Client: The target is Maturase K from Rotaria, with this sequence: MSPNSIIILLIDHFLCTRIQSQQIFREYVAKKDFFNGLKSGEFSIYDRFNRNLLFRLESRYDFLQKAELFAYPQRQIVGSIKNNFVMWLYDSDIQIFDMFYNQWIPGKITRTFPQFLFRYNIQYGNRRLFLEHLPFSFTSEIRDELAPSYVLARIRKRLSSLILPNTYDVQVYTNELPDAIYFLALSALDHNDSILGRSHQNTNGNKQ

The starting nanobody is: EVQLVESGGGLVQAGGSLRLSCVASGIISDDDILAWYRQPPGNERDWVATISDDNIFYADSVKGRFTVSRDNAKNTLYLQMNSLEPEDTATYYCWDISDDIWGQGTLVTVSS

The two are predicted to dock like this:
Amino acid sequence: MSPNSIIILLIDHFLCTRIQSQQIFREYVAKKDFFNGLKSGEFSIYDRFNRNLLFRLESRYDFLQKAELFAYPQRQIVGSIKNNFVMWLYDSDIQIFDMFYNQWIPGKITRTFPQFLFRYNIQYGNRRLFLEHLPFSFTSEIRDELAPSYVLARIRKRLSSLILPNTYDVQVYTNELPDAIYFLALSALDHNDSILGRSHQNTNGNKQ
Amino acid sequence: EVQLVESGGGLVQAGGSLRLSCVASGIISDDDILAWYRQPPGNERDWVATISDDNIFYADSVKGRFTVSRDNAKNTLYLQMNSLEPEDTATYYCWDISDDIWGQGTLVTVSS
């Protein structure tokens, strides 16, 4: 084995360990429901093995778009998001049941055009976070504004989403915040993907 | 526009019972998420219970003593409070979580 092969293996190991230097506390697989013509933006959120349903995001129909997050198996409501449609902007109000405090805590998820095209601001109580899409990737990260070097959560869109309903891997690196924040942030991220026409996959099965 | 009005508060002896009502002046759908909160004198508001269309969830401090029910025909949410304790003394609020609308509250005083 050449000295150059040892150096390449050490560099590859160092790069892998640097990416994984933060402890992963929880992992999820979030699967978007097939669009049925009436409800959109619904997700089933499973454990890392894609076997046990842990959360479900369900949409409500009214003149303001609403969705609610349920924890399983009891179907306890643990979050809500109400979208305030504003052209060229994203603006939503969120409510999260924080099980540590046994309280509902308000927040907001917003994005202002144009300087931060793939960045959302997240307010949760007194915490200020941001969700940012990494360039040239299918990955978005959530970080605290006061400690931006630390990743709170990572959301990766699977490549299968190019031809199948969107599926996301969610990795959570903190135990200090409710995971509901990340699932409601995923709703915001996926909503924008639909608006930009990414979900406008033409059914090429029958051409006339 | 939805308005919420609580009623049924009053003075009761420890061990007694009261039923609170929360009447909505607008349309409440089965999809609305409703909650009971209480604010003890000089303290912050405490979560008591949440009702979604299928399930009701209670704070540990009231579980087994308090029961929430809903009458959609009357646009009314109920809180049945049994085995009342002096620590249950508070102003009780109804909250429409879906629309972020609070009632004005009804005072419950439990004497020892």
């Amino acid at each position: 084995m050449s000295p150059n092969s040892i150096i390449i293996l050490l560099i590859d190991h160092f790069l892998c360990t640097r990416i994984q230097s933060q402890q992963i506390f929880r992992e999820y697989v979030a699967k978007k429901d097939f669009f049925n013509g009436l409800k959109s933006g619904e997700f089933s959120i499973y454990d890392r093995f894609n076997r046990n349903l842990l959360f479900r995001l369900e949409s409500r129909y009214d003149f303001l778009q609403k969705a609610e997050l349920f924890a399983y198996p009891q179907r306890q409501i643990v979050g809500s998001i109400k979208n305030n449609f504003v052209m060229w902007l994203y603006d939503s109000d969120i409510q999260i049941f924080d099980m540590f405090y046994n309280q509902w805590i308000p927040g907001k998820i917003t994005r202002t055009f144009p300087q931060f095209l793939f960045r959302y601001n997240i307010q949760y109580g007194n915490r200020r976070l941001f969700l940012e899409h990494l360039p040239f990737s299918f990955t978005s990260e959530i970080r605290d504004e006061l400690a931006p070097s630390y990743v709170l959560a990572r959301i990766r869109k699977r490549l299968s989403s190019l031809i199948l309903p969107n599926t996301y891997d969610v990795q959570v690196y903190t135990n200090e915040l409710p995971d509901a924040i990340y699932f409601l942030a995923l709703s915001a991220l996926d909503h924008n993907d639909s608006i930009l026409g990414r979900s406008h996959q033409n059914t090429n099965g029958n051409k006339q | 526009e939805v308005q919420l009005v609580e009623s049924g508060g009053g003075l009761v002896q420890a061990g007694g019972s009261l039923r609170l009502s929360c009447v909505a002046s607008g349309i409440i759908s089965d999809d609305d998420i409703l909650a009971w909160y209480r604010q003890p004198p000089g303290n912050e508001r405490d979560w008591v219970a949440t009702i979604s269309d299928d399930n009701i969830f209670y704070a540990d401090s009231v579980k087994g003593r308090f029961t929430v029910s809903r009458d959609n025909a009357k646009n009314t949410l109920y809180l049945q409070m049994n085995s009342l304790e002096p620590e249950d003394t508070a102003t009780y609020y109804c909250w429409d979580i879906s629309d972020d609308i609070w009632g004005q509250g009804t005072l419950v005083t439990v004497s020892s």

Consultant: All structures and effects on binding described here are computed predictions, not laboratory measurements.

Client: Numbering sequentially along each chain, the first step changes the binder's aspartate 99 to leucine, in CDR3. What happens?

Consultant: It is predicted to be strongly deleterious. Asp99 forms a salt bridge with the target's Lys66, which uncharged leucine cannot do, and the variant has no reliable placement on the target. The starting design remains the parent, the best so far and the basis for the next substitution.

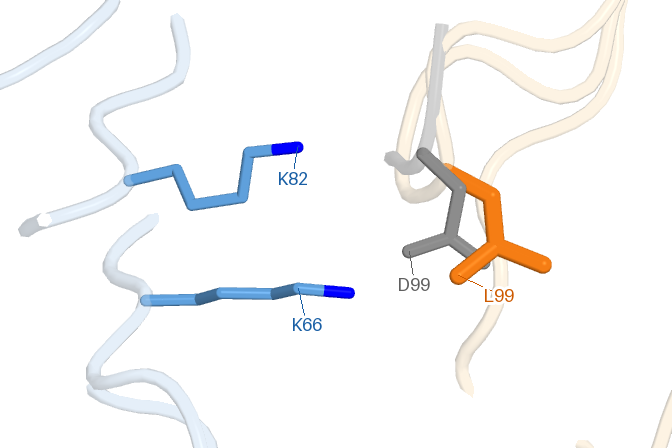
Aspartate 99 (old side chain, gray) to leucine (new, orange), overlaid on the parent's pose beside target Lys66 and Lys82 (blue). These views use one predicted model apiece and draw its polar contacts as dashes; the description keeps to bonds found in a majority of the models.

Client: What about serine 98 to tyrosine, next door?

Consultant: That comes out ahead in the prediction and becomes the parent. Serine only grazes target Lys66, Glu68 and Lys82, whereas tyrosine lies against these and Ser80 and hydrogen-bonds to Glu68. The ring probably covers surface that serine cannot reach. Elsewhere, the binder's Asp99 switches its salt bridge from Lys66 to Lys82, its Asp53 pairs with target Arg60, and its Thr50 gains a hydrogen bond to target Trp104.

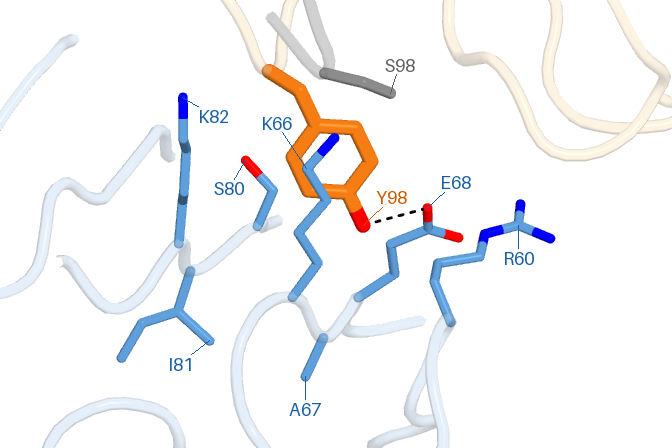
Serine 98 to tyrosine, with target Lys66, Glu68, Ser80 and Lys82.

Client: And asparagine 55 to tryptophan, in CDR2?

Consultant: It is predicted to be very harmful, so Asn55 stays. Asparagine just brushes target Arg75, and with tryptophan no dependable complex emerges. So light a contact explains little, though the bulky ring may not fit.

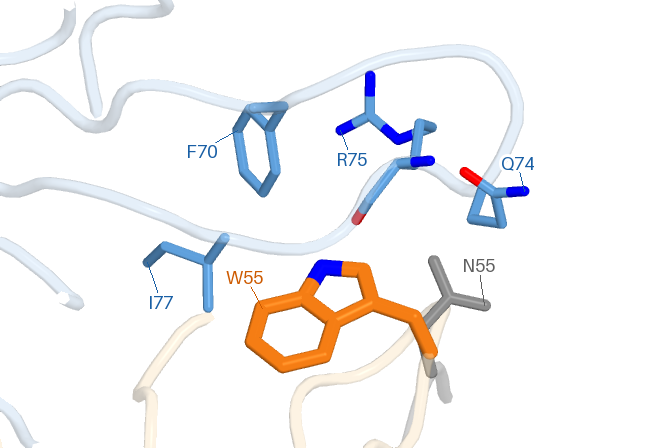
Asparagine 55 to tryptophan, overlaid on the parent's pose near target Phe70 and Arg75.

Client: How does phenylalanine 57 to leucine fare, in the same loop?

Consultant: It comes out far behind in the prediction and is dropped. Phenylalanine rests along target Gln74, Arg75 and Gln76, while leucine reaches only Gln76, apparently giving up surface with nothing in return. The binder's Tyr37 also loses its packing against target Trp104.

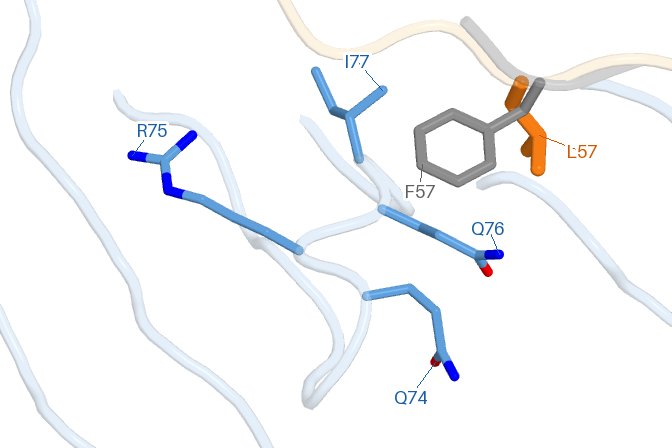
Phenylalanine 57 to leucine, with target Gln74, Arg75 and Gln76.

Client: What does isoleucine 97 to serine do in CDR3?

Consultant: The predicted effect is severely deleterious, and the parent stands. Ile97 sits against target Gln95 and Trp104. Small, polar serine probably cannot replace that hydrophobic contact, and the binder's position becomes uncertain.

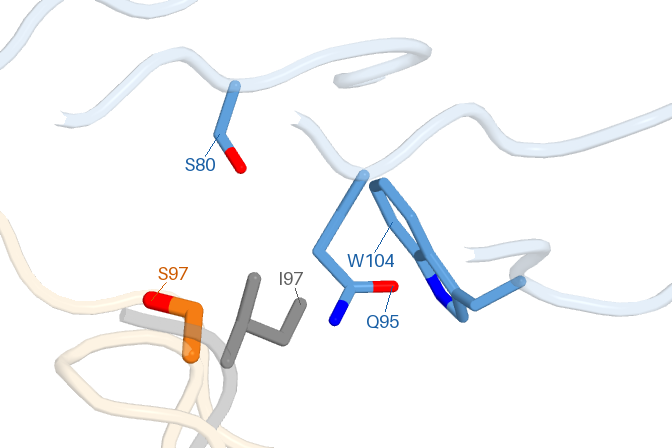
Isoleucine 97 to serine, overlaid on the parent's pose by target Gln95 and Trp104.

Client: And threonine 50 to aspartate, in CDR2?

Consultant: This is predicted to be very harmful and is not kept. Threonine hydrogen-bonds to target Trp104, whereas the aspartate variant finds no convincing binding mode. A charge may be costly to bury beside that aromatic ring.

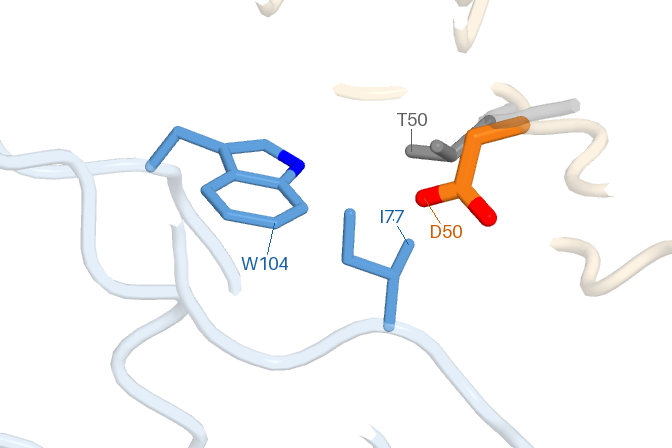
Threonine 50 to aspartate, with target Ile77 and Trp104.

Client: What about phenylalanine 57 to glutamine?

Consultant: It is predicted to be beneficial, and Gln57 joins Tyr98 in the parent. Glutamine gives up the ring's contacts with target Gln74 and Arg75, keeps Gln76, and both touches Ile77 and hydrogen-bonds to its backbone. An amide can satisfy a strand's exposed backbone as neither phenylalanine nor leucine can, which may explain the gain. New hydrogen bonds also link binder Ser52 to target Glu68, and binder Asn55 to the backbone of target Arg75.

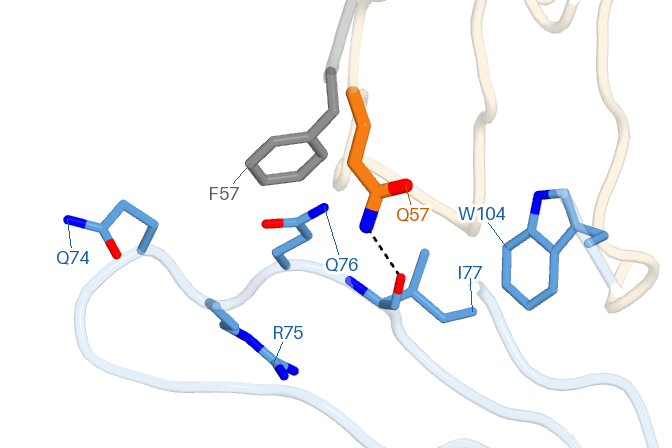
Phenylalanine 57 to glutamine, with target Gln74, Arg75, Gln76 and Ile77.

Client: In CDR1, what comes of aspartate 31 to glutamate?

Consultant: It is predicted to be neutral, so Asp31 remains. Either acid rests against target Arg60 and Tyr61, and the extra length seems to add nothing. Binder Asp53 loses its salt bridge to Arg60 at no evident cost.

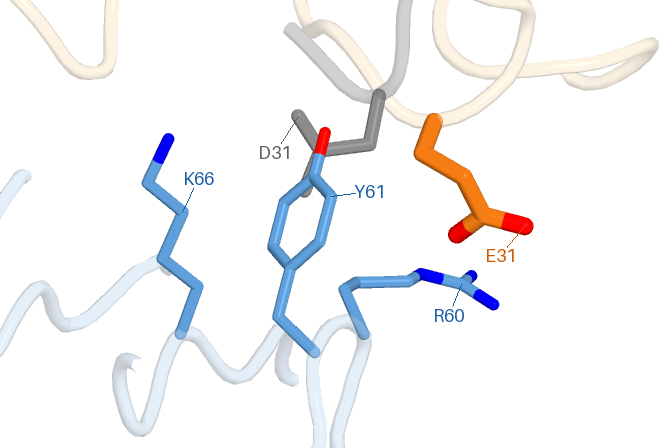
Aspartate 31 to glutamate, with target Arg60 and Tyr61.

Client: Suppose the next step returns tyrosine 98 to serine?

Consultant: The prediction puts that far behind, and tyrosine is retained. Serine also hydrogen-bonds to target Glu68 but loses the packing against Lys66, Ser80 and Lys82, suggesting that the bond alone is insufficient. The binder's Asp99 regains its bridge to Lys66, while its Ser52 and Asp53 lose their links to Glu68 and Arg60.

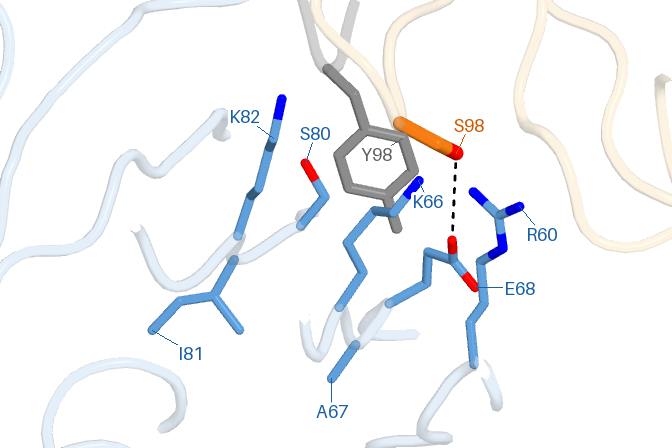
Tyrosine 98 to serine, with target Lys66, Glu68, Ser80 and Lys82.

Client: How about isoleucine 97 to glutamine?

Consultant: That is predicted to be highly deleterious and is discarded. Where isoleucine meets target Gln95 and Trp104, glutamine yields no trustworthy arrangement. Since both a small and a larger polar residue fare badly, hydrophobic character probably matters here.

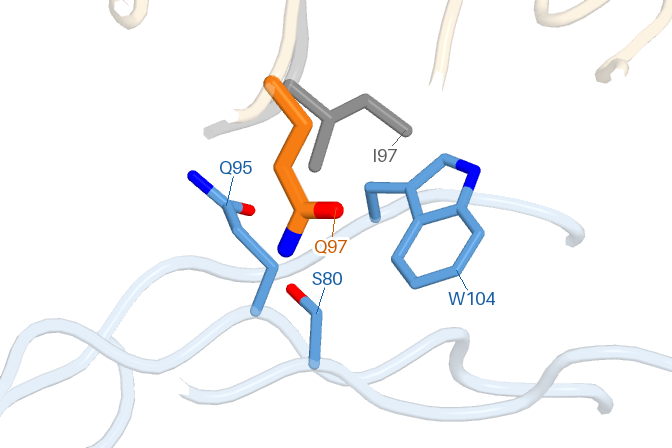
Isoleucine 97 to glutamine, overlaid on the parent's pose by target Gln95 and Trp104.

Client: And threonine 50 to phenylalanine?

Consultant: It comes out far behind in the prediction, leaving the parent unchanged. Thr50 now nestles against target Trp104 as well as hydrogen-bonding to it, and with phenylalanine the binder cannot be placed reliably. The ring lacks a hydroxyl and may be too large.

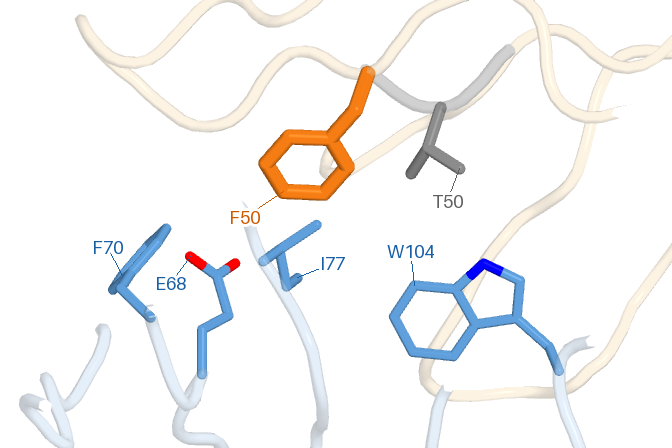
Threonine 50 to phenylalanine, with target Phe70, Ile77 and Trp104.

Client: What happens with tyrosine 98 to leucine?

Consultant: The substitution is predicted to be very harmful, so Tyr98 stays. Leucine still touches target Lys66 and Ser80 and adds Arg60, but loses Lys82 and the hydrogen bond to Glu68. Taken with serine, this suggests that the site needs both broad packing and a polar tip.

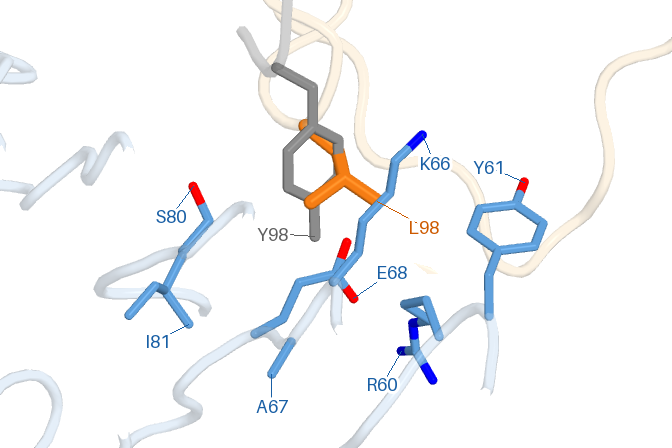
Tyrosine 98 to leucine, with target Arg60, Lys66, Glu68 and Ser80.

Client: And isoleucine 33 to histidine, in CDR1?

Consultant: It is predicted to be strongly deleterious and is set aside. Histidine keeps isoleucine's contacts with target Glu68 and Ile77, adding Phe70 and a hydrogen bond to Glu68. Around it, binder Asp53 trades target Arg60 for Arg75, and binder Tyr98 gains contact with Arg60 and a bond to the Lys66 backbone. However, the binder's Ser52 and Asn55 lose their hydrogen bonds, so the rearrangement may cost more than the new contacts provide.

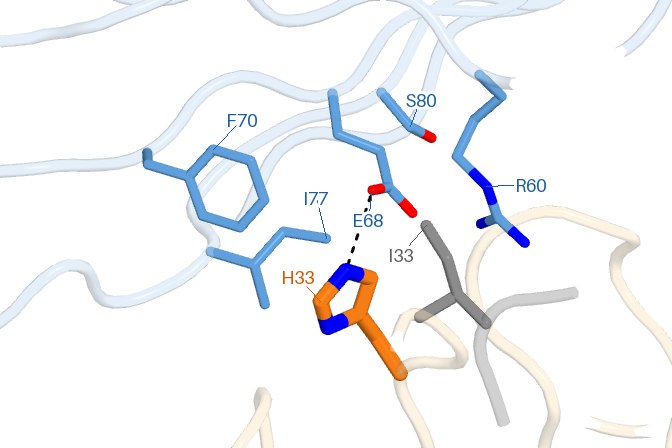
Isoleucine 33 to histidine, with target Glu68, Phe70 and Ile77.

Client: What of aspartate 53 to glutamate, in CDR2?

Consultant: That is predicted to be harmless but no help, and Asp53 is kept. Both acids form a salt bridge with target Arg60. The binder's Tyr37 and Gln57 lose packing against target Trp104 and Ile77, and its Ser52 loses the bond to Glu68, without apparent penalty.

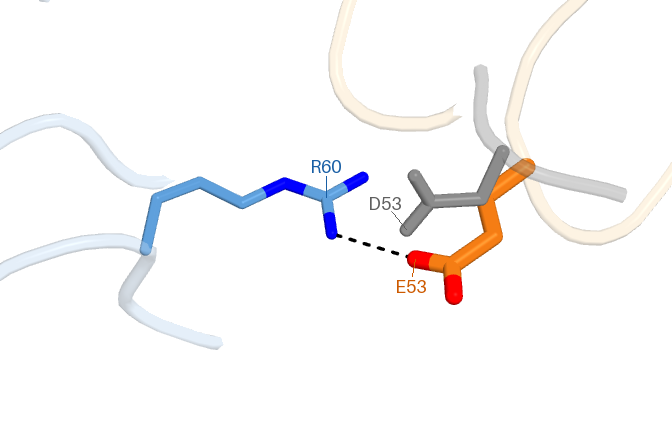
Aspartate 53 to glutamate, with target Arg60.

Client: How does isoleucine 33 to leucine do?

Consultant: Leucine is predicted to be helpful and enters the parent. It keeps the contact with target Ile77 but not Glu68, and binder Asp53 loses its bridge to target Arg60. These contacts do not explain the gain, though leucine's different branching may fit more comfortably.

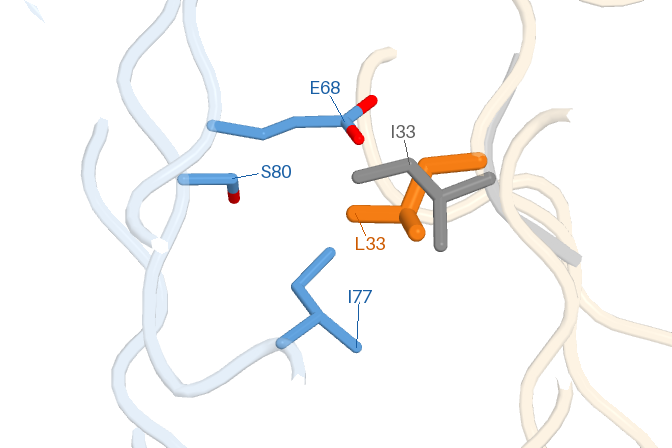
Isoleucine 33 to leucine, with target Glu68, Ile77 and Ser80.

Client: And threonine 50 to glycine?

Consultant: In the prediction it falls far behind, so threonine stays. Glycine has no side chain to touch or hydrogen-bond to target Trp104, and the modelled complex is unreliable. Together with aspartate and phenylalanine, it points to a need for a compact, uncharged polar side chain.

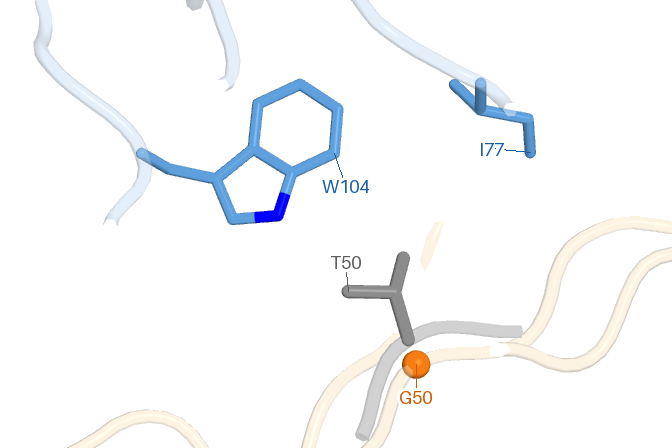
Threonine 50 to glycine, with target Ile77 and Trp104.

Client: What about glutamine 57 to asparagine?

Consultant: The predicted effect is neutral, and the parent keeps Gln57. The shorter amide stops packing against target Ile77 but still bonds to its backbone and touches Gln76, while binder Trp47 gains contact with target Asn102. This supports the backbone hydrogen bond as the useful feature.

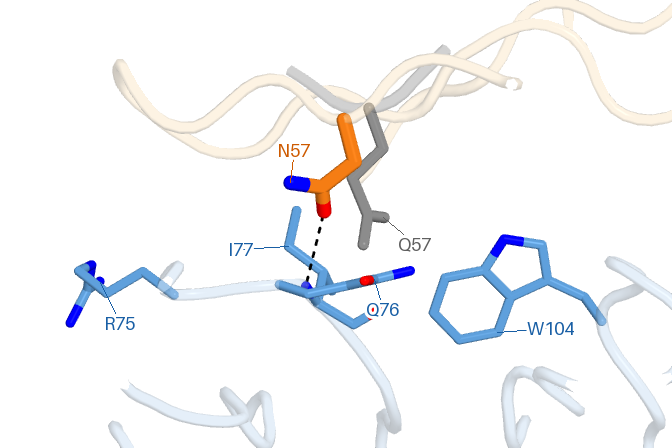
Glutamine 57 to asparagine, with target Gln76 and Ile77.

Client: Which design is best overall?

Consultant: The one combining serine 98 to tyrosine, phenylalanine 57 to glutamine and isoleucine 33 to leucine. It comes out far ahead of the start in the prediction, with a confidently modelled interface. Its sequence is: EVQLVESGGGLVQAGGSLRLSCVASGIISDDDLLAWYRQPPGNERDWVATISDDNIQYADSVKGRFTVSRDNAKNTLYLQMNSLEPEDTATYYCWDIYDDIWGQGTLVTVSS

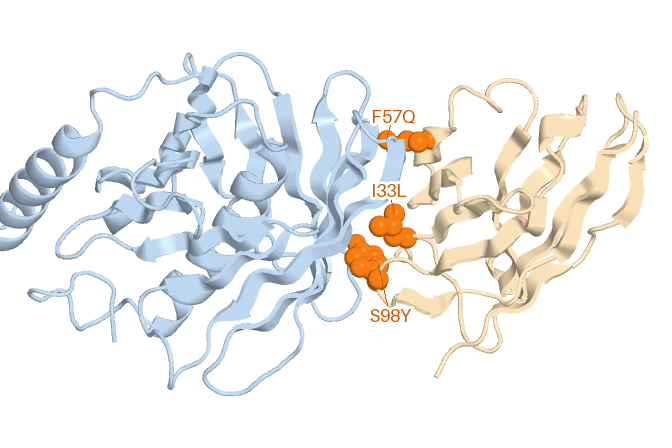
The whole final complex, with the target pale blue, the binder pale orange and the substituted side chains as orange spheres.

Client: So what does this target want from a binder?

Consultant: The predictions favor close packing across its strands, with well-placed hydrogen bonds. On the binder, that means a hydroxyl-bearing ring at 98 for target Lys66, Glu68, Ser80 and Lys82, an amide at 57 for the backbone of target Ile77, and leucine at 33 against that same residue. Around target Trp104, they favor hydrophobic isoleucine at 97 and small, polar threonine at 50, while an acid at 99 pairs with a target lysine. The binder's Trp95 and framework Tyr37, Arg45 and Trp47 also contact the target, but their importance is untested.

The predictions argue against polar residues at 97, charge, bulk or glycine at 50, leucine at 57, 98 or 99, serine at 98, tryptophan at 55 and histidine at 33. Lengthening the acids at 31 or 53 brings no expected benefit.